A tryptophan on a face of β-strands, with a histidine and an arginine nearby, marked the binding site on a peptide methionine sulfoxide reductase from Alphaproteobacteria. The binder was a nanobody, varied one replacement at a time. All structures and effects described here came from computation, not from experiment.

Target sequence: MSVKSPTAFEEALAQLNDGHQEGDFNGRRWGATVHRSKDGRRVWLLAEQLGGREIVSFNLYRTNDSGSVLMPCEMSSEKVVEFVLHFRPDA

Starting nanobody: AVQLQASGGGFVQPGGSLRLSCAASGFTSDDYIVGWFRQAPGKEREFVSAIDILEGTAYYADSVKGRFTISRDNSKNTVYLQMNSLRAEDTATYYCAAQDLARPYGPKPRLYWGQGTQVTVSS

The predicted pose of the binder on its target:
Amino acid sequence: MSVKSPTAFEEALAQLNDGHQEGDFNGRRWGATVHRSKDGRRVWLLAEQLGGREIVSFNLYRTNDSGSVLMPCEMSSEKVVEFVLHFRPDA
Amino acid sequence: AVQLQASGGGFVQPGGSLRLSCAASGFTSDDYIVGWFRQAPGKEREFVSAIDILEGTAYYADSVKGRFTISRDNSKNTVYLQMNSLRAEDTATYYCAAQDLARPYGPKPRLYWGQGTQVTVSS
């Protein structure tokens, strides 16, 4: 019996490669940098709207029980989730 | 309070080199990431490079790969950006930024920005 199932958020986040990527979110150009720690426990994301002032940033920490704790950087969890689900990196 | 101090900018001819420094203070651990961004007048701010302070993993924008190297000296709490083979299009104000890599149930992470340092590449 599994004690965890991936969320749509975590599945979308897993599709973003480590490093810096540009793409589109809500009709605007964005850059996003993703870092995953070597021990696999942490994911960090910083994204910024190109030509604007909006930022999306968060840490995700994976707990020992296969759960996760999302820690947005001075913004709502909803904003972070919306970005990750709908950011479309360039090919 | 966390503070970041960027320095090392200057005037250089095309093909030249500069080394930028970002001195960090006020972090409570080595578990943070430092990044460099740049903005030229009339252009969008863009990502340049970033490094994880604890593990040393480095990332680069495609436009600078092979020419720029990010490194850290944890004994001095300083991140360096070695910029080689500089071009006119590298002319910009360079900013360093940093963020704690948070632990679960700890304080919410904050994004910190330093003041800019000017890099001008011109003959």
């Amino acid at each position: 019996m599994s004690v965890k199932s991936p969320t749509a958020f975590e599945e979308a986040l897993a599709q973003l490669n480590d490093g810096h990527q540009e793409g589109d979110f809500n009709g605007r150009r964005w850059g996003a940098t993703v870092h995953r720690s070597k021990d696999g426990r942490r994911v960090w994301l910083l994204a910024e709207q190109l030509g604007g002032r909006e930022i999306v940033s968060f840490n995700l920490y994976r707990t020992n029980d296969s759960g996760s704790v999302l820690m947005p950087c001075e913004m709502s969890s909803e904003k972070v989730v919306e970005f990750v689900l709908h950011f479309r990196p360039d090919a | 309070a966390v503070q970041l101090q960027a320095s090392g900018g200057g005037f250089v001819q095309p093909g030249g080199s500069l080394r930028l420094s970002c001195a960090a203070s006020g972090f409570t651990s080595d578990d943070y990431i430092v990044g460099w961004f740049r903005q030229a007048p009339g252009k969008e701010r863009e990502f340049v490079s970033a490094i994880d302070i604890l593990e040393g993993t480095a990332y680069y924008a495609d436009s600078v790969k092979g020419r720029f190297t990010i490194s850290r000296d944890n004994s001095k709490n300083t991140v360096y950006l070695q910029m080689n083979s500089l071009r006119a299009e590298d002319t910009a104000t360079y900013y360093c930024a940093a963020q704690d890599l948070a632990r679960p149930y700890g304080p919410k992470p904050r994004l910190y920005w330093g003041q800019g340092t000017q890099v001008t590449v011109s003959s």

Numbering runs sequentially along each chain and follows no antibody scheme. In the starting model, the nanobody's CDR loops gathered around that tryptophan, Trp44, and the target's His35 and Arg42, while its framework lay against target residues including Leu46 and Glu48. Each variant was built on the running best, initially this design, and compared with it.

R103S replaced a CDR3 arginine that sat close to the target's Arg42. Computed binding went up, and the replacement was kept. Ser103 only grazed target Tyr61 and Met71, while the binder's Leu101 gained a backbone hydrogen bond to Tyr61 and its Ala102 lost contacts. Relief of repulsion between two positive charges was the likely benefit.

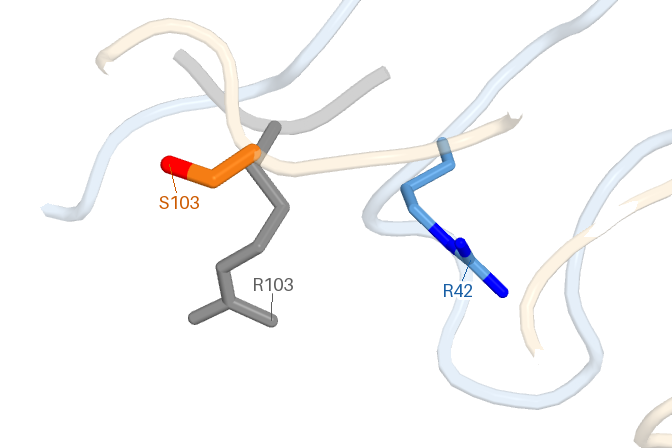
R103S beside target Arg42, with the old side chain gray, the new one orange and the target's residues blue. Each close-up shows one of several predicted models, with close polar atoms joined by dashes; the text goes by what most predictions agree on, which may be fewer bonds.

K108Y changed a CDR3 lysine that lightly touched the target loop from Met71 to Glu74. It was predicted to be harmful, and lysine stayed. The variant could not be placed reliably, so contacts offered no explanation, though a flexible, positive side chain may suit the surroundings of the acidic Glu74.

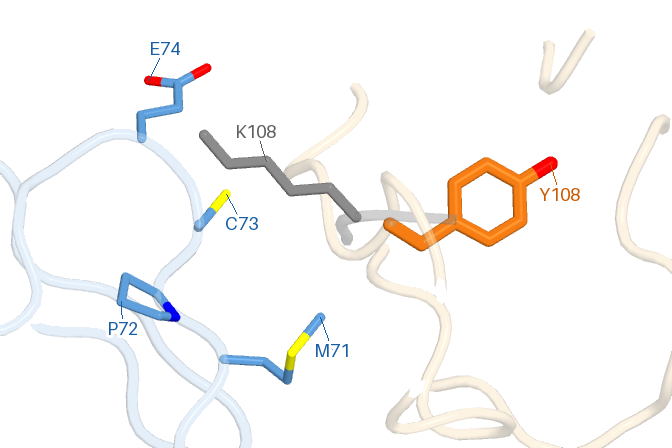
K108Y with target Met71, Pro72, Cys73 and Glu74.

In CDR2, E55H replaced a glutamate that rested against target Ser37 and Lys38 and hydrogen-bonded to the Lys38 backbone. Computed binding fell sharply, and the variant was dropped. No dependable model of the complex emerged. Losing a negative charge beside the lysine was one possible cause.

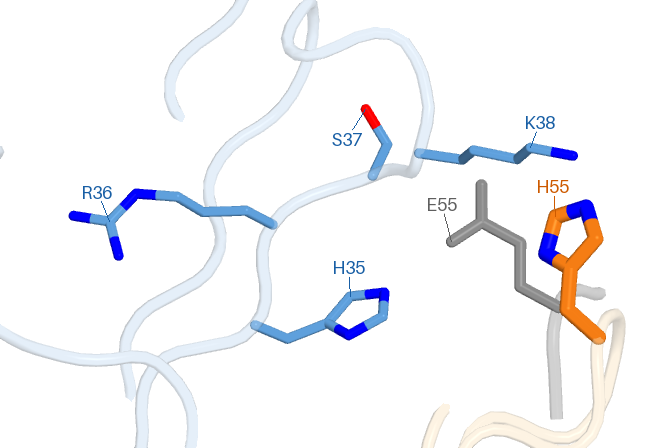
E55H with the target stretch from His35 to Lys38.

I33E put a carboxylate in place of the CDR1 isoleucine lying against target His35 and Trp44. This was predicted to be very harmful and was not kept. The binding geometry was uncertain, but burying a charge against the tryptophan ring would probably be costly.

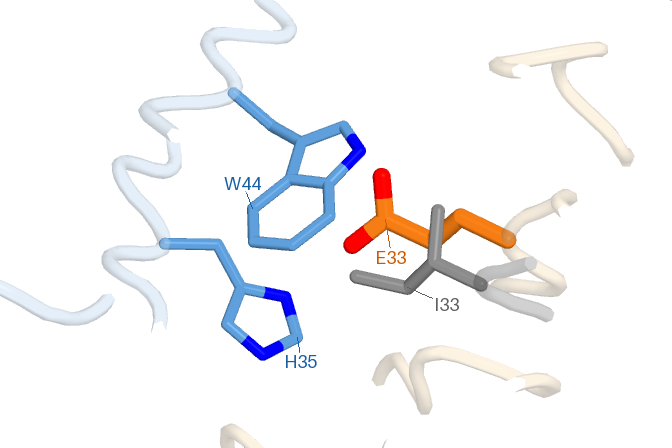
I33E next to target His35 and Trp44.

Q99Y altered a CDR3 glutamine that leaned on target Trp44 and hydrogen-bonded to it and to Ser57. Computed binding hardly moved, so the running best stood. The tyrosine contacted target Trp44, Phe58, Asn59 and Cys73 and bonded to the backbone of Phe58 and Asn59, while binder Phe47 left target Thr33. Gains and losses apparently cancelled.

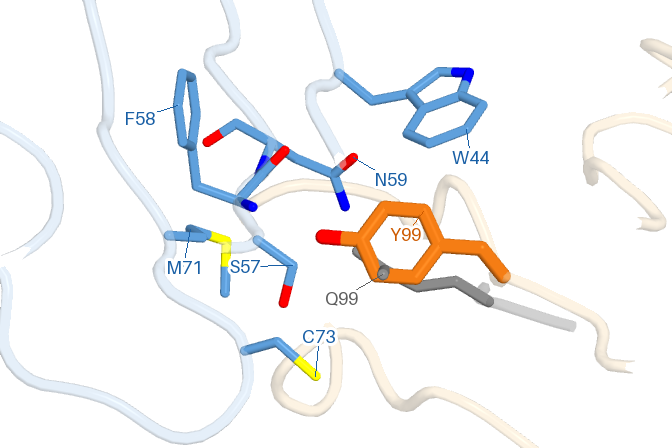
Q99Y among target Trp44, Ser57, Phe58, Asn59 and Cys73.

R110K exchanged a CDR3 arginine in slight contact with target Cys73 and Glu74. It was predicted to be helpful and joined R103S in the running best. The lysine kept the charge and brushed the same residues, so the contacts did not explain the gain.

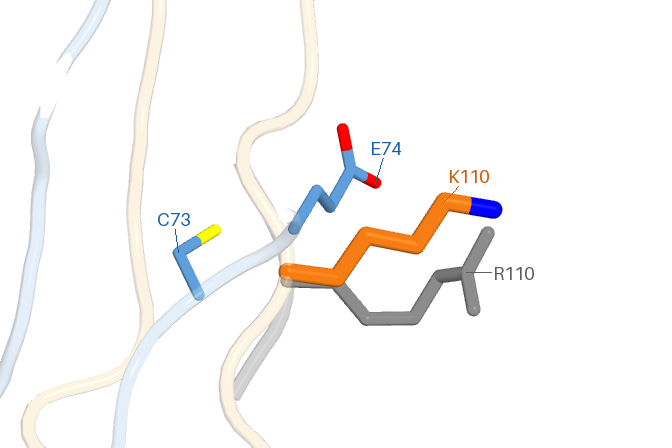
R110K near target Cys73 and Glu74.

T57G removed the side chain of a CDR2 threonine that just reached target His35. Computed binding went down, and threonine was retained. Glycine made no consistent target contact, although binder Asp52 gained a hydrogen bond to His35. The extra backbone freedom of glycine may have loosened CDR2.

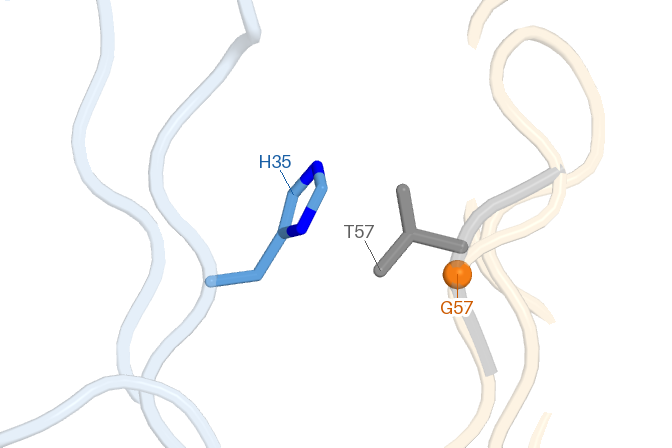
T57G beside target His35.

A102S added a hydroxyl to a CDR3 alanine that skimmed target Asn59 and Met71. The replacement was predicted to be harmless but brought no advantage and was not adopted. Serine grazed target Tyr61 instead, and the binder's Asp52 and Leu111 picked up contacts. This side chain seemed too peripheral for so small a change to matter.

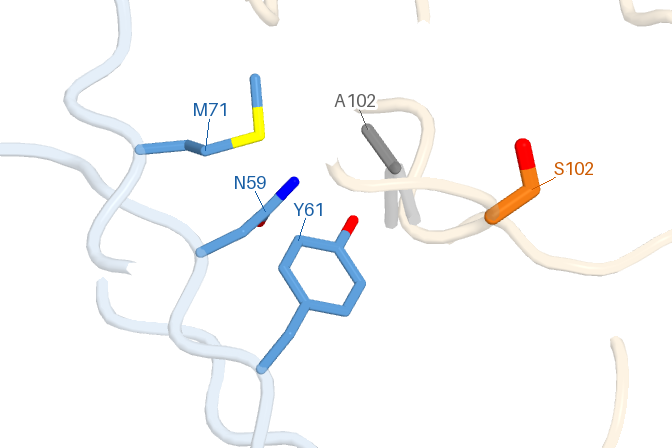
A102S with target Asn59, Tyr61 and Met71.

I33Y introduced an aromatic ring at the CDR1 isoleucine, which in the running best lay on target Trp44. Computed binding declined, and isoleucine stayed. Tyrosine touched both Trp44 and target His35, and the binder's Asp52, Glu55 and Thr57 all gained contacts with that histidine. These additions did not account for the loss, but together with I33E the result suggested a preference for a compact hydrophobic residue.

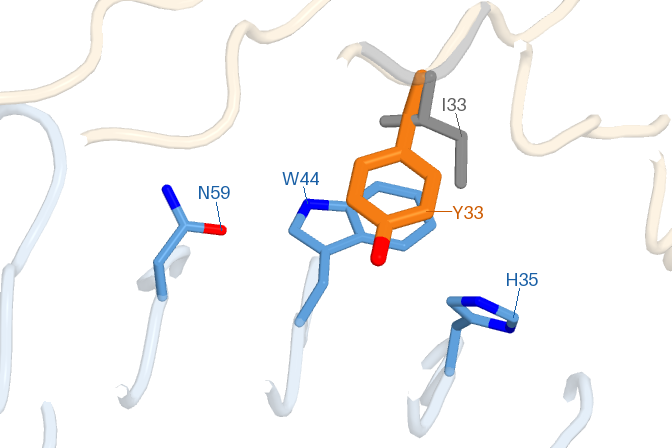
I33Y with target His35, Trp44 and Asn59.

Q99K placed a lysine at the CDR3 glutamine, then hydrogen-bonded to target Trp44. Computed binding rose greatly, and the variant became the running best. Lys99 bonded to the backbone of target Leu45 and Phe58 and also to Ser57 and Asn59, while CDR2 gained contacts with target Trp44 and His35. The long side chain probably delivered its amino group into a cluster of oxygen acceptors that neither glutamine nor tyrosine engaged as well.

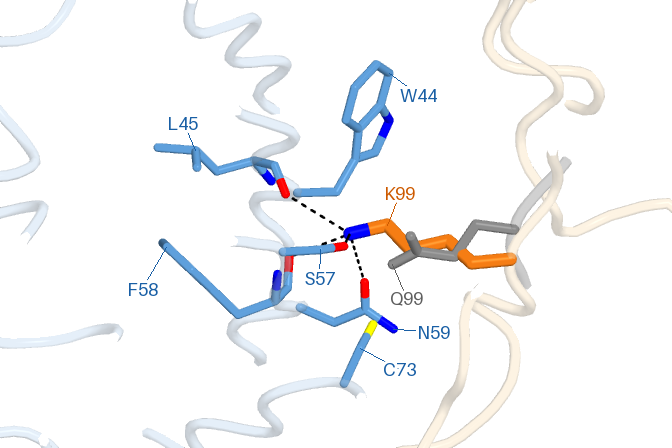
Q99K among target Trp44, Leu45, Ser57, Phe58 and Asn59.

P109V replaced a CDR3 proline nestled against target Met71, Pro72 and Cys73. It was predicted to be harmful and was set aside. Valine kept Met71 and Cys73 and formed a backbone-to-backbone hydrogen bond with target Glu74, but the binder's Lys108 and Leu111 lost their bonds to that loop. Proline's rigid ring may have held these neighbors in position.

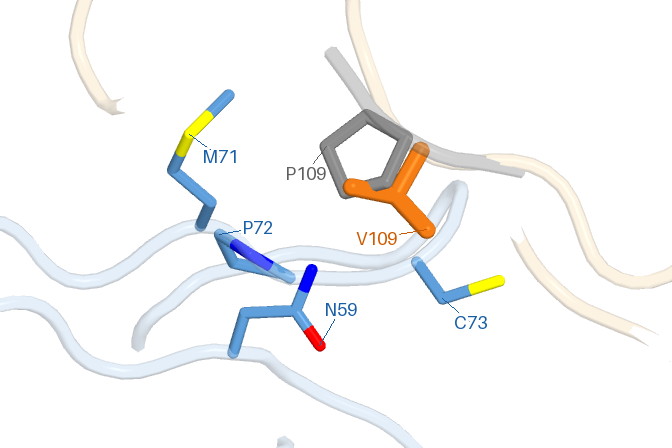
P109V against target Met71, Pro72 and Cys73.

P109T put a polar, branched residue at the same proline, on target Met71 to Cys73. Computed binding dropped steeply, so proline remained. Threonine lay against target Glu74 instead, and binder Lys99 lost its bonds to target Leu45, Phe58 and Asn59. Despite some new packing elsewhere, a change in CDR3 shape seemed to have unseated the lysine.

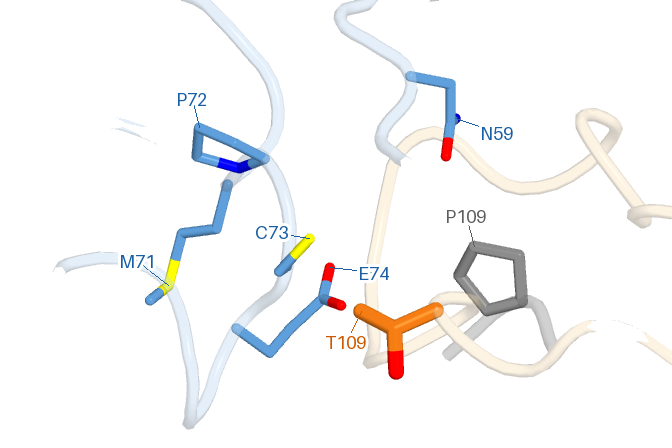
P109T with target Asn59 and Met71 through Glu74.

L101Y enlarged a CDR3 leucine that touched target Arg42 and Trp44 and bonded through its backbone to Tyr61. The replacement was predicted to be harmful and was discarded. Tyrosine additionally reached target His35 and Asn59, but binder Asp52 and Tyr59 lost their contacts with Trp44, and binder Glu55 its bond to His35. The larger ring probably crowded CDR2.

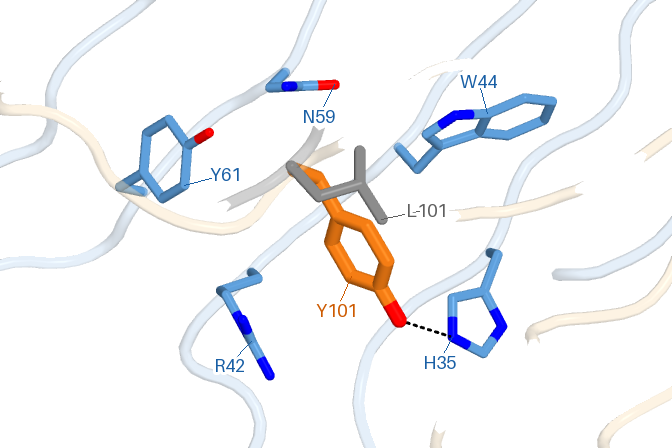
L101Y among target His35, Arg42, Trp44, Asn59 and Tyr61.

T57S trimmed a methyl group from the CDR2 threonine, by then resting on target His35. Computed binding was essentially unchanged, as was the running best. Serine made only glancing contact with the histidine. Read alongside T57G, this suggested that the methyl was dispensable as long as a small side chain remained.

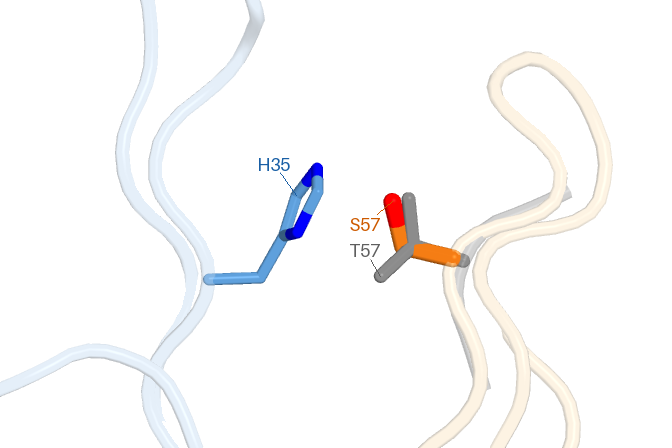
T57S beside target His35.

L101D brought a negative charge to the CDR3 leucine lying on target Arg42 and Trp44. It was predicted to be strongly harmful, and leucine was kept. Aspartate formed a salt bridge with Arg42 and hydrogen bonds to target Asn59 and Tyr61, but it left Trp44, and the same CDR2 contacts vanished as with tyrosine. Leucine's nonpolar fit apparently mattered more than the added polar bonds.

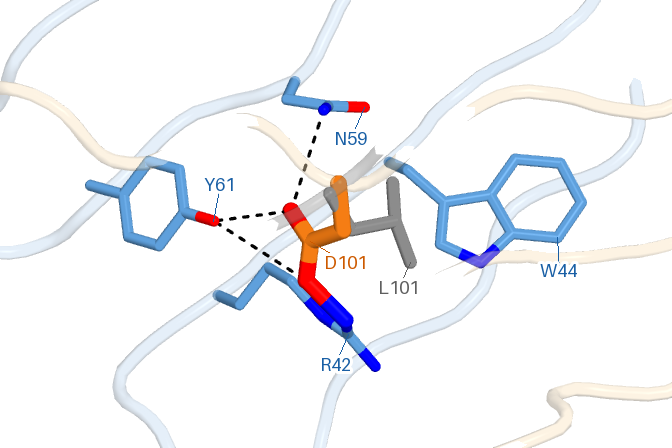
L101D with target Arg42, Trp44, Asn59 and Tyr61.

K108R swapped the CDR3 lysine, which now lay along target Pro72 and Cys73 and bonded to the Cys73 backbone. Computed binding held level, and the replacement was not carried forward. Arginine bonded to the backbone of target Met75 instead. Either long, positive side chain seemed to serve where tyrosine had not.

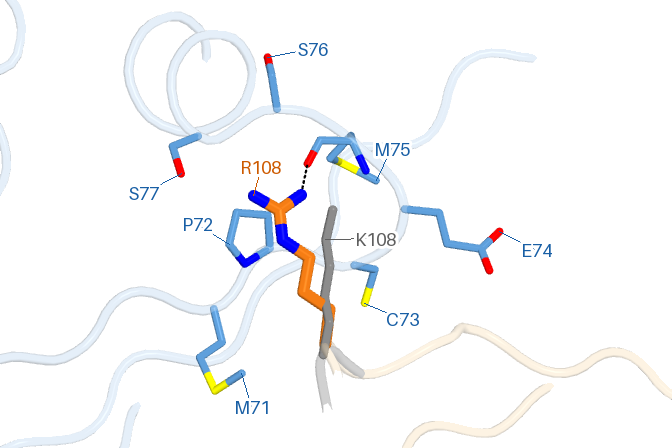
K108R along the target segment from Met71 to Ser77.

D52R reversed the charge of a CDR2 aspartate that touched target His35 and hydrogen-bonded to Trp44. Computed binding went far down, leaving the running best as it was. The model gave no trustworthy placement. Arginine may have been too long for the space, or repelled by target Arg42.

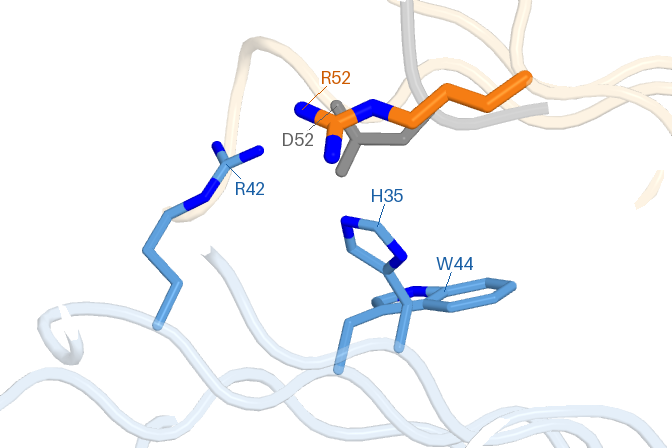
D52R near target His35, Arg42 and Trp44.

Y59R replaced a CDR2 tyrosine that spanned target Gly19, Thr33, His35 and Trp44 and hydrogen-bonded to His35. It was predicted to be very harmful and was rejected. Arginine kept the His35 bond and added a salt bridge with target Asp18, but no longer lay against His35 or Trp44. The binder's Asp52, Lys108 and Leu111 also lost hydrogen bonds. The new charge pair probably could not make up for the aromatic packing.

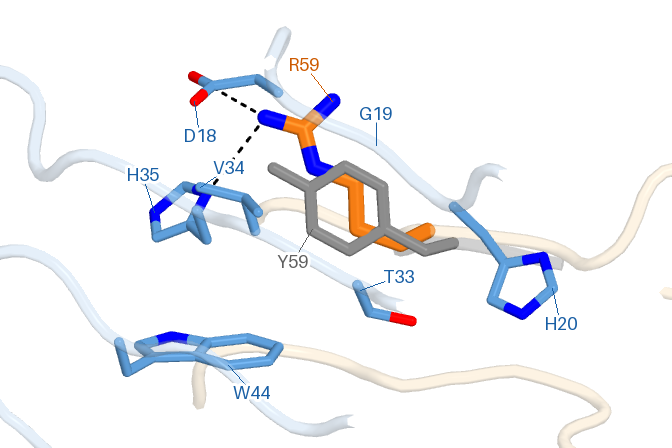
Y59R with target Asp18, Gly19, Thr33, His35 and Trp44.

The best design overall carried R103S, R110K and Q99K. Its computed binding was far above that of the starting nanobody, and its interface was predicted with confidence.

Final nanobody: AVQLQASGGGFVQPGGSLRLSCAASGFTSDDYIVGWFRQAPGKEREFVSAIDILEGTAYYADSVKGRFTISRDNSKNTVYLQMNSLRAEDTATYYCAAKDLASPYGPKPKLYWGQGTQVTVSS

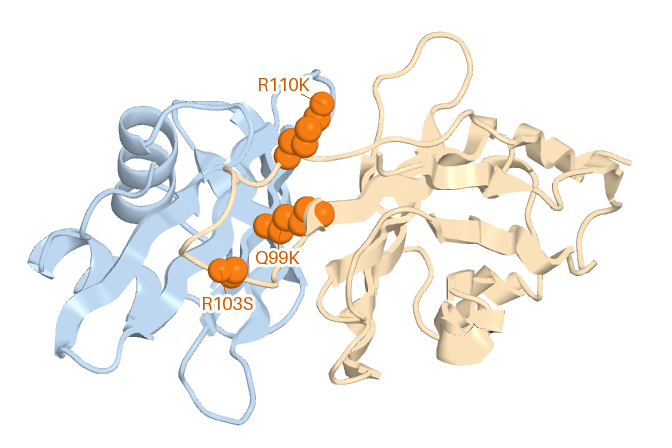
The whole final complex, with the target pale blue, the binder pale orange and the side chains from Q99K, R103S and R110K as orange spheres.

For this target, the predictions favored a lysine at binder position 99, donating hydrogen bonds to target Leu45, Ser57, Phe58 and Asn59. Around target Trp44 and His35, they favored medium-sized aliphatic side chains at binder positions 33 and 101, aspartate at 52, tyrosine at 59 and threonine or serine at 57, with glutamate at 55 facing target Lys38. Along the target's Met71 to Glu74 stretch, they preferred a binder with lysine or arginine at 108, proline at 109 and lysine at 110.

In the binder, the predictions disfavored arginine at 52 or 103, glycine at 57, tyrosine at 108, and either an acid or a bulky ring at 33 or 101. New salt bridges did not improve computed binding where they came at the expense of packing against the target's tryptophan.